Designing a minibinder against an S9 family peptidase

An aspartate stands out at this site on the S9 family peptidase of a Gemmatimonadales bacterium: it sits in a loop close to an arginine, beside a strand rich in hydrophobic side chains. The binder is a 75-residue miniprotein. Every structure here is computed, and each reported effect reflects a model's assessment of the interface rather than a measurement.

Target sequence: MPEPSVGRPNRIAHAAERLEFRYPDGPRDVEAAFVGRDGAVYLISKVRDHQPAAYRIRPDAWKRGKPVVAEAIGKLPIDSGGLGSQVTDAALSPAGDRVAVRTYLAIYLFTLTRQGTLRSLGVGCDAAGLQLQGEGISWLDDRVLVLTSESGFGAPGTIVVLDCATG

Starting binder: MTVKIEFFKEDGKWKYNLYLFEDGDKDENGNKLYPLDEWEQTQEDGESDADSLRRALARARDILYREARRRRRRR

In silico complex, binder last:
């Protein structure tokens, strides 16, 4: 049985736990998501040639029983130079005040304010060449990150554990 | 610094090779340099797949924290 990946809805979830929503500016390719301390779902678009956009779905949306529109909360200053700059995953730190956003080439760090604003801390570390098709990110604690790569085309997955704070 | 974990199944058990690398180091051909150190770990009898992975991840984190302390002392 495949494990659900970060940023995907639980495919086994009951219908009552399912939320229908749309983006305010039309369909978006989104592979990165996390849940904030406030219970809101944050989503970050996967793009090739412009800055990714961030969206929020507040926790009361789950109680409405009808579709909602995700709130656009701004664009992220992530390098938009080609396929390697596409956002693949994001993860909230255990303390709930920092977000790591992964592209194929780098990990970008943000603070998540109490108001739900993502403020850039810049590039946390280089991820280029660490994994062939590395897409996943999580925190082991408030400092150490885990980078994961899905297995595919006969190749096994890989794991990289790193500390971006010491750069 | 990073710890790369290569893992594979052998004789029904997960095995993990842990490699410590200096950040950013590549040879003139773009290949990663040799690791600064390396370790092996094997899933123990009766240990679940998930617990064996957690133990490998915890070990990798401990290695990184030990190296961070070592670098701080040299300042």
């Amino acid at each position: 049985m495949p494990e659900p990946s970060v940023g995907r809805p639980n495919r086994i979830a009951h219908a009552a736990e399912r939320l229908e929503f749309r983006y305010p500016d039309g369909p978006r390719d989104v592979e990165a998501a996390f849940v904030g301390r406030d219970g809101a779902v944050y989503l970050i678009s996967k793009v090739r040639d412009h800055q990714p956009a961030a969206y929020r779905i507040r926790p009361d949306a789950w109680k409405r029983g009808k579709p909602v529109v995700a709130e656009a909360i701004g664009k992220l200053p992530i390098d938009s130079g080609g396929l390697g700059s596409q956002v693949t995953d994001a993860a909230l730190s255990p303390a709930g005040d920092r977000v790591a956003v992964r592209t194929y080439l780098a990990i970008y760090l943000f603070t998540l304010t109490r108001q739900g604003t993502l403020r850039s801390l810049g590039v946390g570390c280089d991820a280029a060449g660490l994994q062939l098709q590395g897409e996943g990110i999580s925190w082991l604690d408030d400092r150490v990150l885990v980078l994961t790569s899905e297995s595919g085309f006969g190749a096994p997955g890989t794991i990289v554990v790193l500390d971006c704070a010491t750069g | 610094m990073t710890v790369k974990i290569e893992f594979f199944k052998e004789d029904g058990k997960w095995k993990y090779n842990l490699y410590l690398f200096e950040d950013g180091d590549k040879d003139e051909n773009g290949n990663k340099l040799y690791p600064l150190d390396e370790w092996e770990q094997t899933q123990e009898d009766g240990e679940s797949d998930a617990d064996s992975l957690r133990r490998a991840l915890a070990r990798a984190r401990d290695i990184l924290y030990r190296e961070a302390r070592r670098r701080r002392r040299r300042r």

The binder's first strand pairs with target residues Ile159 to Leu162, while its helix covers target Leu140, Val144, Val146 and Val161 and reaches the charged Asp141 and Arg143. Mutations are always in the binder. Each mutant is compared with the parent sequence, meaning the best design up to that point.

Ala60→Met + Tyr65→Trp changes two helix residues. Ala60 rests on target Val161, and Tyr65 hydrogen-bonds to Asp141 while lying against Arg143 and Val144. Incorporating the pair is predicted to reduce affinity sharply, so it is dropped. The model cannot place this binder reliably. Both side chains grow and the tyrosine hydroxyl disappears, so crowding or a lost hydrogen bond could be responsible.

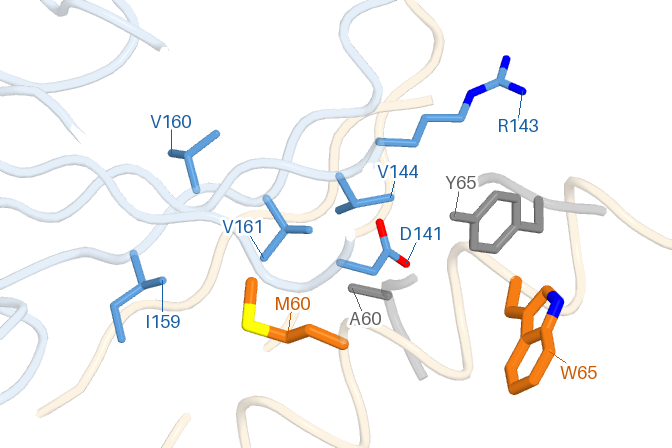
Ala60→Met + Tyr65→Trp near target Asp141, Arg143, Val144 and Val161, with old side chains gray, new ones orange and target residues blue. Each close-up shows one of several predicted models, with close polar atoms joined by dashes; the text goes by what most predictions agree on, which may be fewer bonds.

Val3→Gln + Lys4→Glu falls in the first strand, where Val3 bonds through its backbone to target Val161 and Lys4 grazes Leu130, Ile159 and Val160. When it comes to this mutant, predicted binding gets worse. Gln3 keeps the backbone bond and leans on Val161, Glu4 brushes Thr158 and Ile159, and binder Thr2 loses its contact with Val160. Losing a strand-favoring valine or adding an acid near hydrophobic surface may explain the decline.

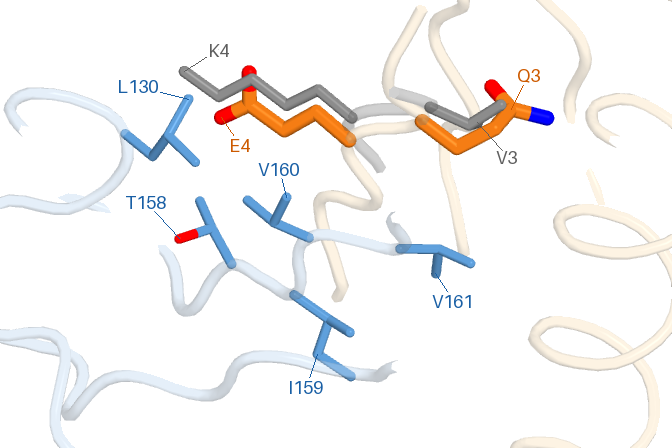
Val3→Gln + Lys4→Glu beside target Leu130 and Thr158 to Val161.

Phe7→Pro + Arg61→Ala replaces a strand residue lying on target Gly157, Thr158 and Ile159, and a helix residue that touches Val144 and forms a salt bridge with Asp141. Upon these mutations, the modelled complex forms about as readily, and the parent sequence stays. Pro7 only skims Gly157 and Ile159, and Ala61 retains Val144 without the salt bridge. Either both changes matter little or they offset each other.

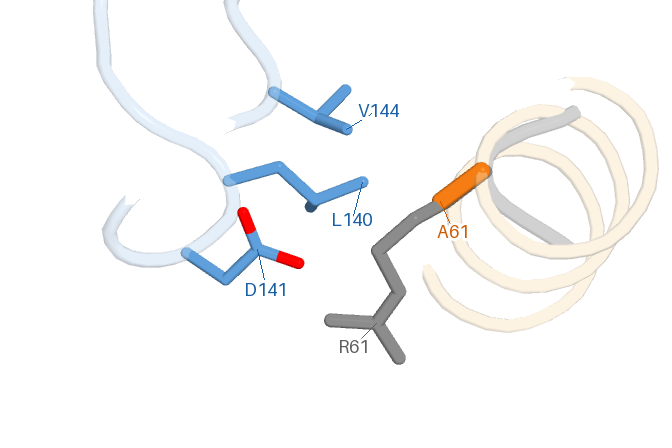
Arg61→Ala with target Leu140, Asp141 and Val144.

Phe7→Pro alone removes the ring from target Gly157, Thr158 and Ile159 while leaving binder Arg61 in place. For this binder, predicted association is favored over the parent sequence, and Pro7 is carried forward. The proline makes no lasting target contact, so packing does not explain the gain. Comparison with the previous mutant does suggest that Arg61 is worth more than alanine, probably through its salt bridge.

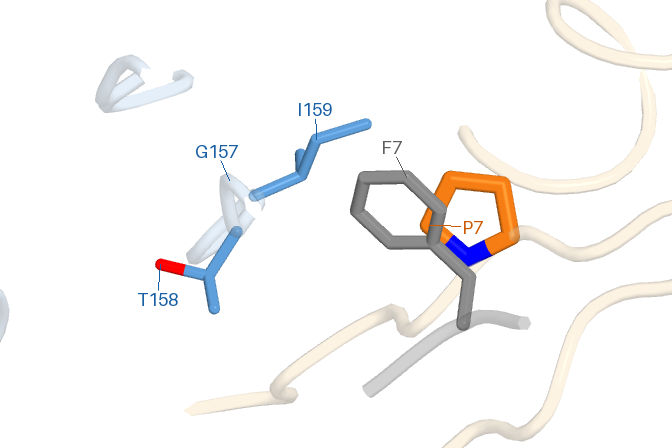
Phe7→Pro beside target Gly157, Thr158 and Ile159.

Ala60→Val enlarges the helix side chain that meets target Val161. Introducing it is predicted to lower binding greatly, and the alanine stays. Val60 still touches Val161, but the salt bridge from binder Arg61 to target Asp141 is gone. There may be room for little more than a methyl group here, with a branched side chain nudging the helix out of position.

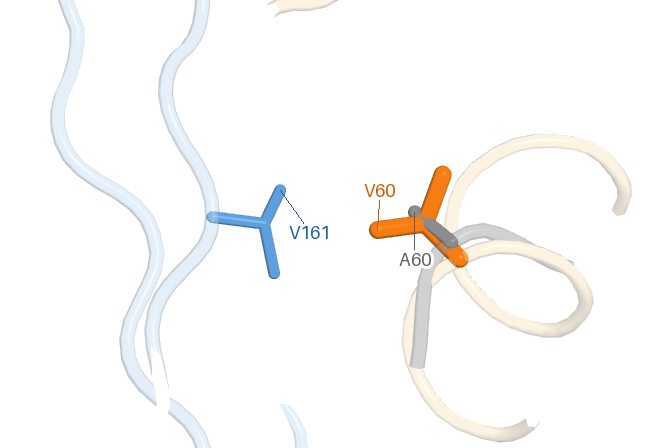
Ala60→Val facing target Val161.

Asp23→Asn removes a charge from a binder loop that just reaches target Leu130. Incorporating it is not expected to alter affinity appreciably, and it is not adopted. Asn23 makes the same glancing contact, which suggests that this peripheral charge matters little.

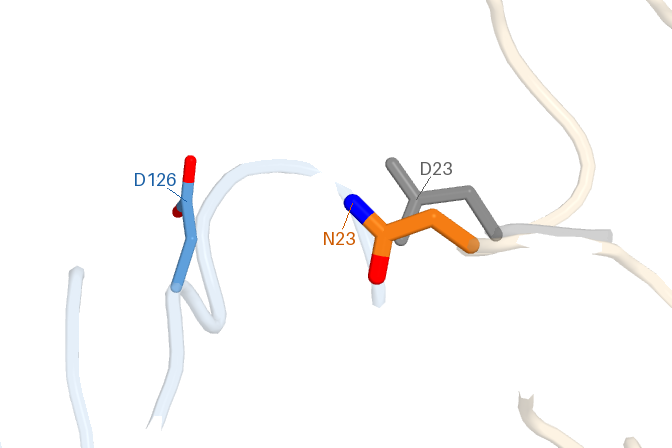
Asp23→Asn near target Asp126.

Met1→Ala + Tyr65→Ile alters the binder's first residue, which brushes target Leu162 and Asp163, and the tyrosine that engages Asp141, Arg143 and Val144. With this pair, predicted binding gets much worse. Ala1 keeps the light contacts of methionine, whereas Ile65 no longer holds on to the target. The tyrosine is the likelier source of the loss, since isoleucine has neither its reach nor its hydroxyl, though the two mutations are not separated.

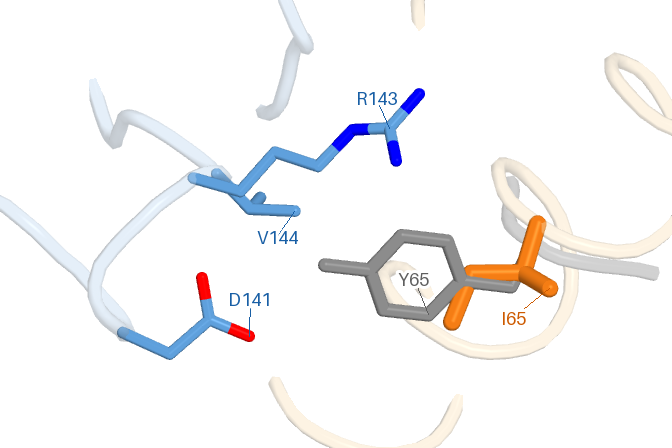
Tyr65→Ile with target Asp141, Arg143 and Val144.

Lys4→Ala + Ala60→Pro replaces a lysine that now rests on target Thr158 and the alanine against Val161. Upon this change, the modelled complex forms far less readily. Ala4 only grazes Ile159, Pro60 still meets Val161, and binder Leu57 comes away from target Val146. Proline within a helix cannot donate the usual backbone hydrogen bond and may distort the binding face, although shortening residue 4 could contribute.

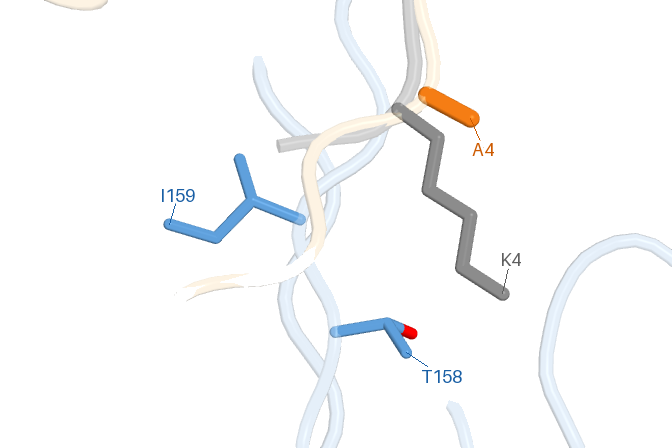
Lys4→Ala beside target Thr158 and Ile159.

Arg61→Trp + Leu64→Val involves neighboring helix turns. Arg61 lies across target Leu140 and Val144 and pairs with Asp141, while Leu64 covers Val161 and Leu162. For the binder carrying both, predicted association is strongly disfavored relative to the parent sequence. No dependable binding arrangement emerges. Tryptophan cannot form the salt bridge and valine has less reach than leucine, so both are plausible causes.

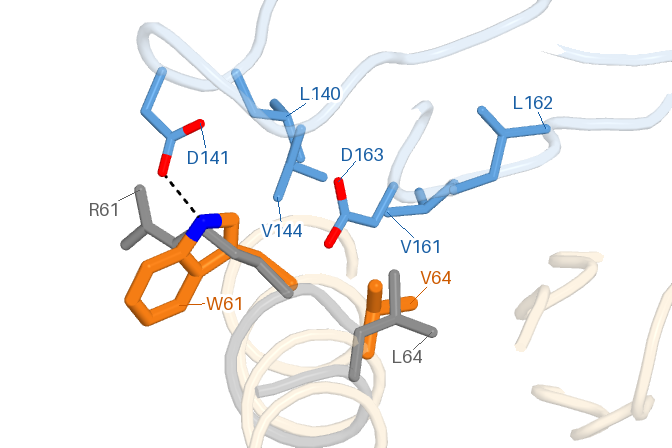
Arg61→Trp + Leu64→Val with target Leu140, Asp141, Val144, Val161 and Leu162.

Ile5→Leu + Leu57→Met exchanges hydrophobic residues. Ile5 touches target Ile159 and bonds to its backbone, and Leu57 sits on Leu140 and Val146. Introducing the pair is predicted to lower binding, so neither is kept. The new residues preserve all these contacts, leaving no obvious cause. Leucine's weaker preference for strands or methionine's flexibility might play a part.

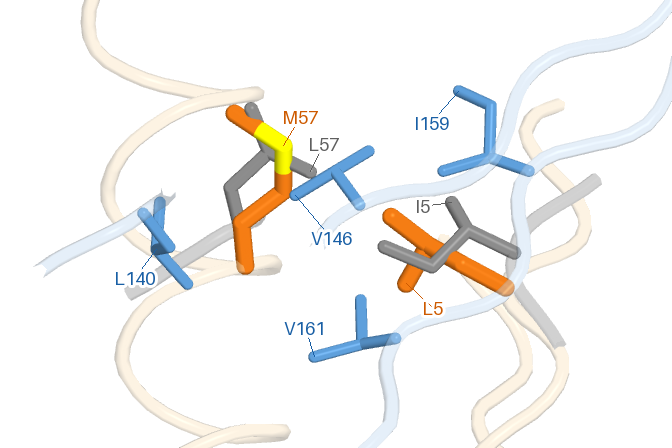
Ile5→Leu + Leu57→Met against target Leu140, Val146 and Ile159.

Leu64→Val alone shortens the side chain covering target Val161 and Leu162. Incorporating it is expected to reduce affinity. Val64 touches the same residues, but probably fills the space less well and is less suited to a helix. The loss is milder than with Arg61→Trp + Leu64→Val, implying that the tryptophan adds a cost of its own.

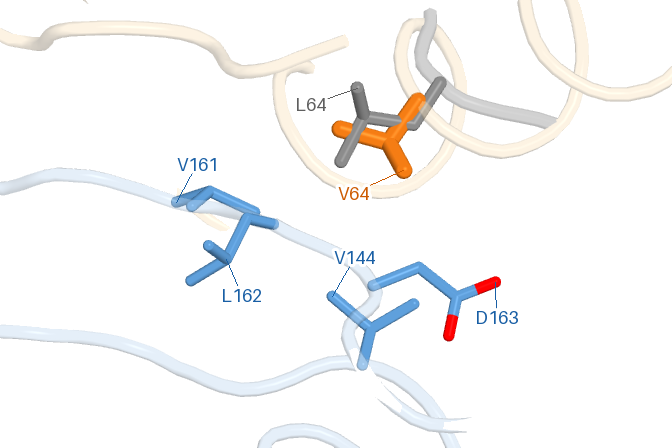
Leu64→Val facing target Val161 and Leu162.

Leu53→Arg + Leu57→Gln puts polar residues in the helix, where Leu53 skims target Ile159 and Leu57 contacts Leu140 and Val146. As for this mutant, predicted binding gets worse. Arg53 settles against Ile159, Gln57 keeps the leucine's partners, and binder Arg61 gains a hydrogen bond to the backbone of target Leu140. The extra contacts may not repay the cost of placing polar groups on a hydrophobic patch.

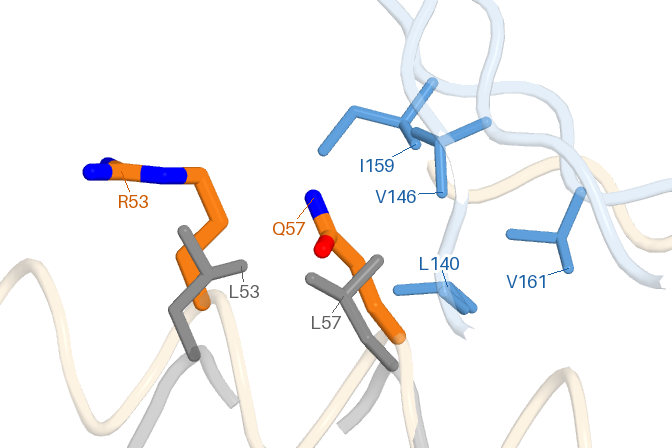
Leu53→Arg + Leu57→Gln with target Leu140, Val146 and Ile159.

Thr2→Val + Leu18→Ala changes a first-strand residue touching target Val160 and Leu162, and a second-strand residue with no stable target contact. Upon these mutations, the modelled complex forms more readily, and this mutant becomes the parent sequence. Val2 packs against Leu162 only, Ala18 stays clear of the target, and binder Ile5 loses its packing on Ile159 while keeping the backbone bond. Trading a hydroxyl for a methyl may suit Leu162, but Ala18 could equally act through the binder's fold.

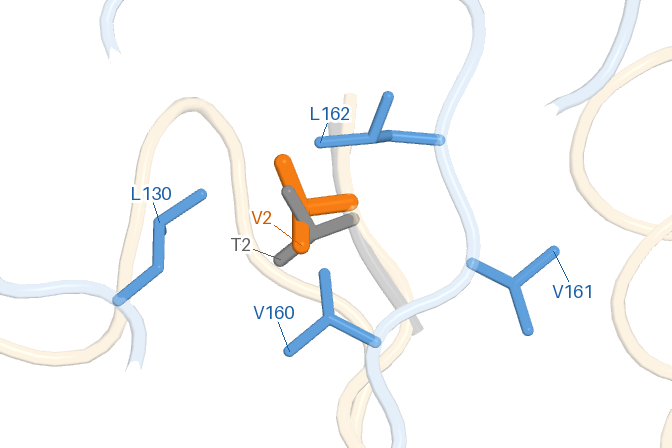
Thr2→Val near target Leu130, Val160 and Leu162.

Leu53→Val + Leu57→Phe again replaces the leucine that skims target Ile159 and the one on Leu140 and Val146. For this binder, predicted association is heavily disfavored relative to the parent sequence. Val53 loses touch with the target, while Phe57 reaches Ile159 as well as Leu140 and Val146. The ring may be too bulky, or valine may weaken the helix; touching more residues need not mean a better fit.

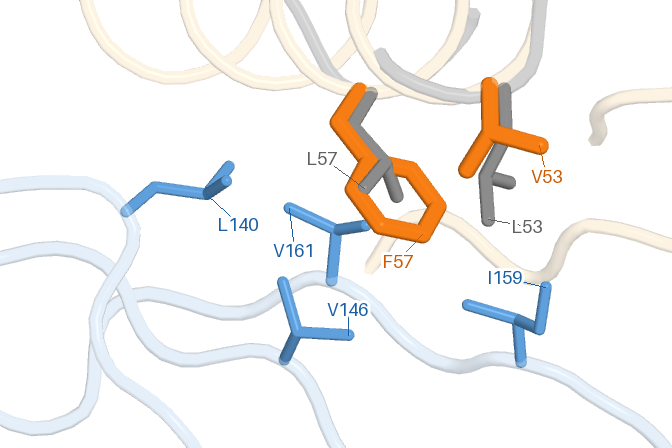
Leu53→Val + Leu57→Phe with target Leu140, Val146 and Ile159.

Lys4→Ile + Ala50→Asp replaces the strand lysine resting on target Thr158 and a helix alanine that makes no sustained target contact. Introducing the pair is predicted to raise binding, and both mutations enter the parent sequence. Ile4 lightly touches Thr158, Ile159 and Val160, and Asp50 remains off the interface. Isoleucine may steady the pairing strand, and aspartate may stabilize the early part of the helix, but neither can be credited separately.

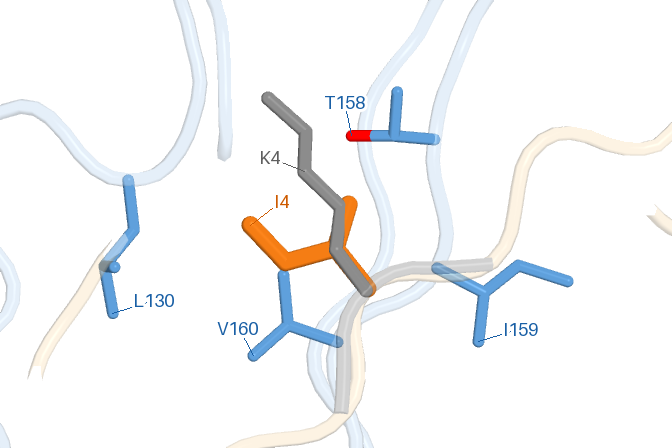
Lys4→Ile beside target Leu130, Thr158, Ile159 and Val160.

Val2→Trp puts a large ring where valine meets target Leu162. Incorporating it is predicted to reduce affinity, so Val2 remains. Trp2 contacts Leu130 as well as Leu162, yet the added reach does not help. A compact side chain, like the earlier threonine or the valine, may sit more easily at this end of the strand.

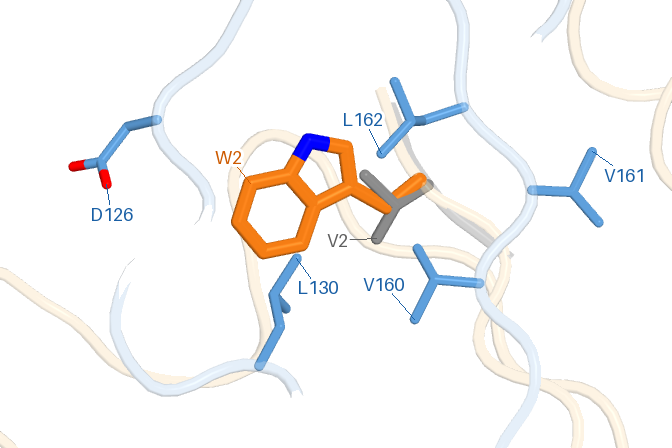
Val2→Trp with target Leu130, Val160 and Leu162.

Val3→Asp + Tyr65→Glu places acids at the valine whose backbone pairs with target Val161 and at the tyrosine contacting Asp141, Arg143 and Val144. Here predicted binding gets worse. Asp3 keeps the backbone bond and touches Val161, while Glu65 trades the tyrosine's contacts for a salt bridge with Arg143. That bridge apparently cannot offset the loss of the ring and hydroxyl, the placement of a charge against Val161, or both.

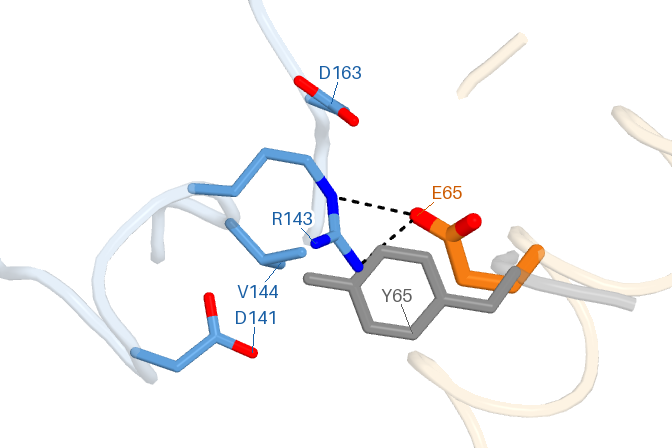
Tyr65→Glu with target Asp141, Arg143 and Val144.

Lys15→His + Arg73→Ala replaces basic residues in the second strand and the helix, neither in regular contact with the target. Upon these mutations, the modelled complex forms about as readily, and the parent sequence is unchanged. His15 and Ala73 also stay away from the interface, which fits the lack of effect.

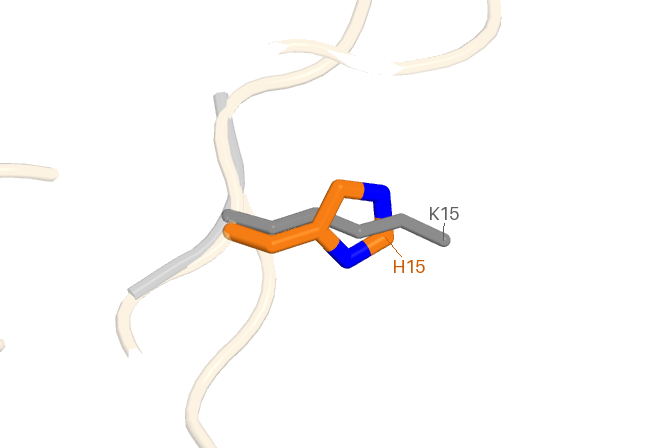
Lys15→His, with no target residue near enough to be drawn.

The best design overall carries Thr2→Val + Lys4→Ile + Phe7→Pro + Leu18→Ala + Ala50→Asp. It is predicted to bind far better than the starting binder, and its interface is modelled with confidence.

Final binder: MVVIIEPFKEDGKWKYNAYLFEDGDKDENGNKLYPLDEWEQTQEDGESDDDSLRRALARARDILYREARRRRRRR

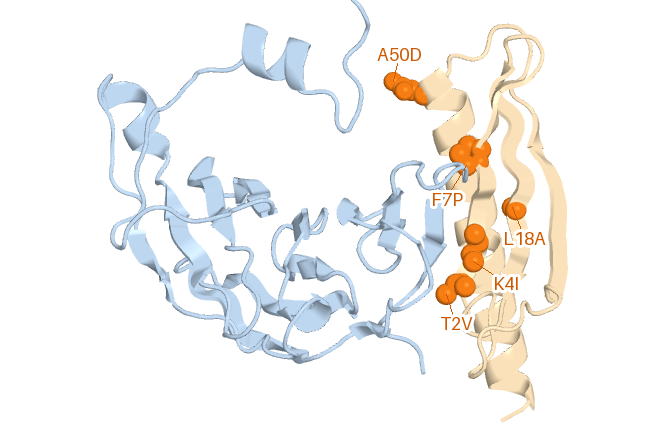
The final complex, with the target pale blue, the binder pale orange and side chains that differ from the start as orange spheres.

The predictions favor a binder strand whose residues 3 and 5 make backbone hydrogen bonds to target Val161 and Ile159. The preferred designs have compact, branched hydrophobic side chains at positions 2 to 5, with Val2 against target Leu162, and proline rather than phenylalanine at 7. On the helix, they favor Leu57 on target Leu140 and Val146, a small Ala60 against Val161, and Leu64 over Val161 and Leu162. Target Asp141 is best served by a salt bridge from binder Arg61 and a hydrogen bond from Tyr65, whose ring also covers Arg143 and Val144. Binder Arg72 remains near the like-charged target Arg143, an untested position.

The predictions argue against tryptophan at 2 and valine at 60 or 64, each tested alone. On the weaker evidence of paired mutations, they also disfavor polar residues at 3 or 57, an aromatic ring at 57 or 61, methionine or proline at 60, and replacing Tyr65.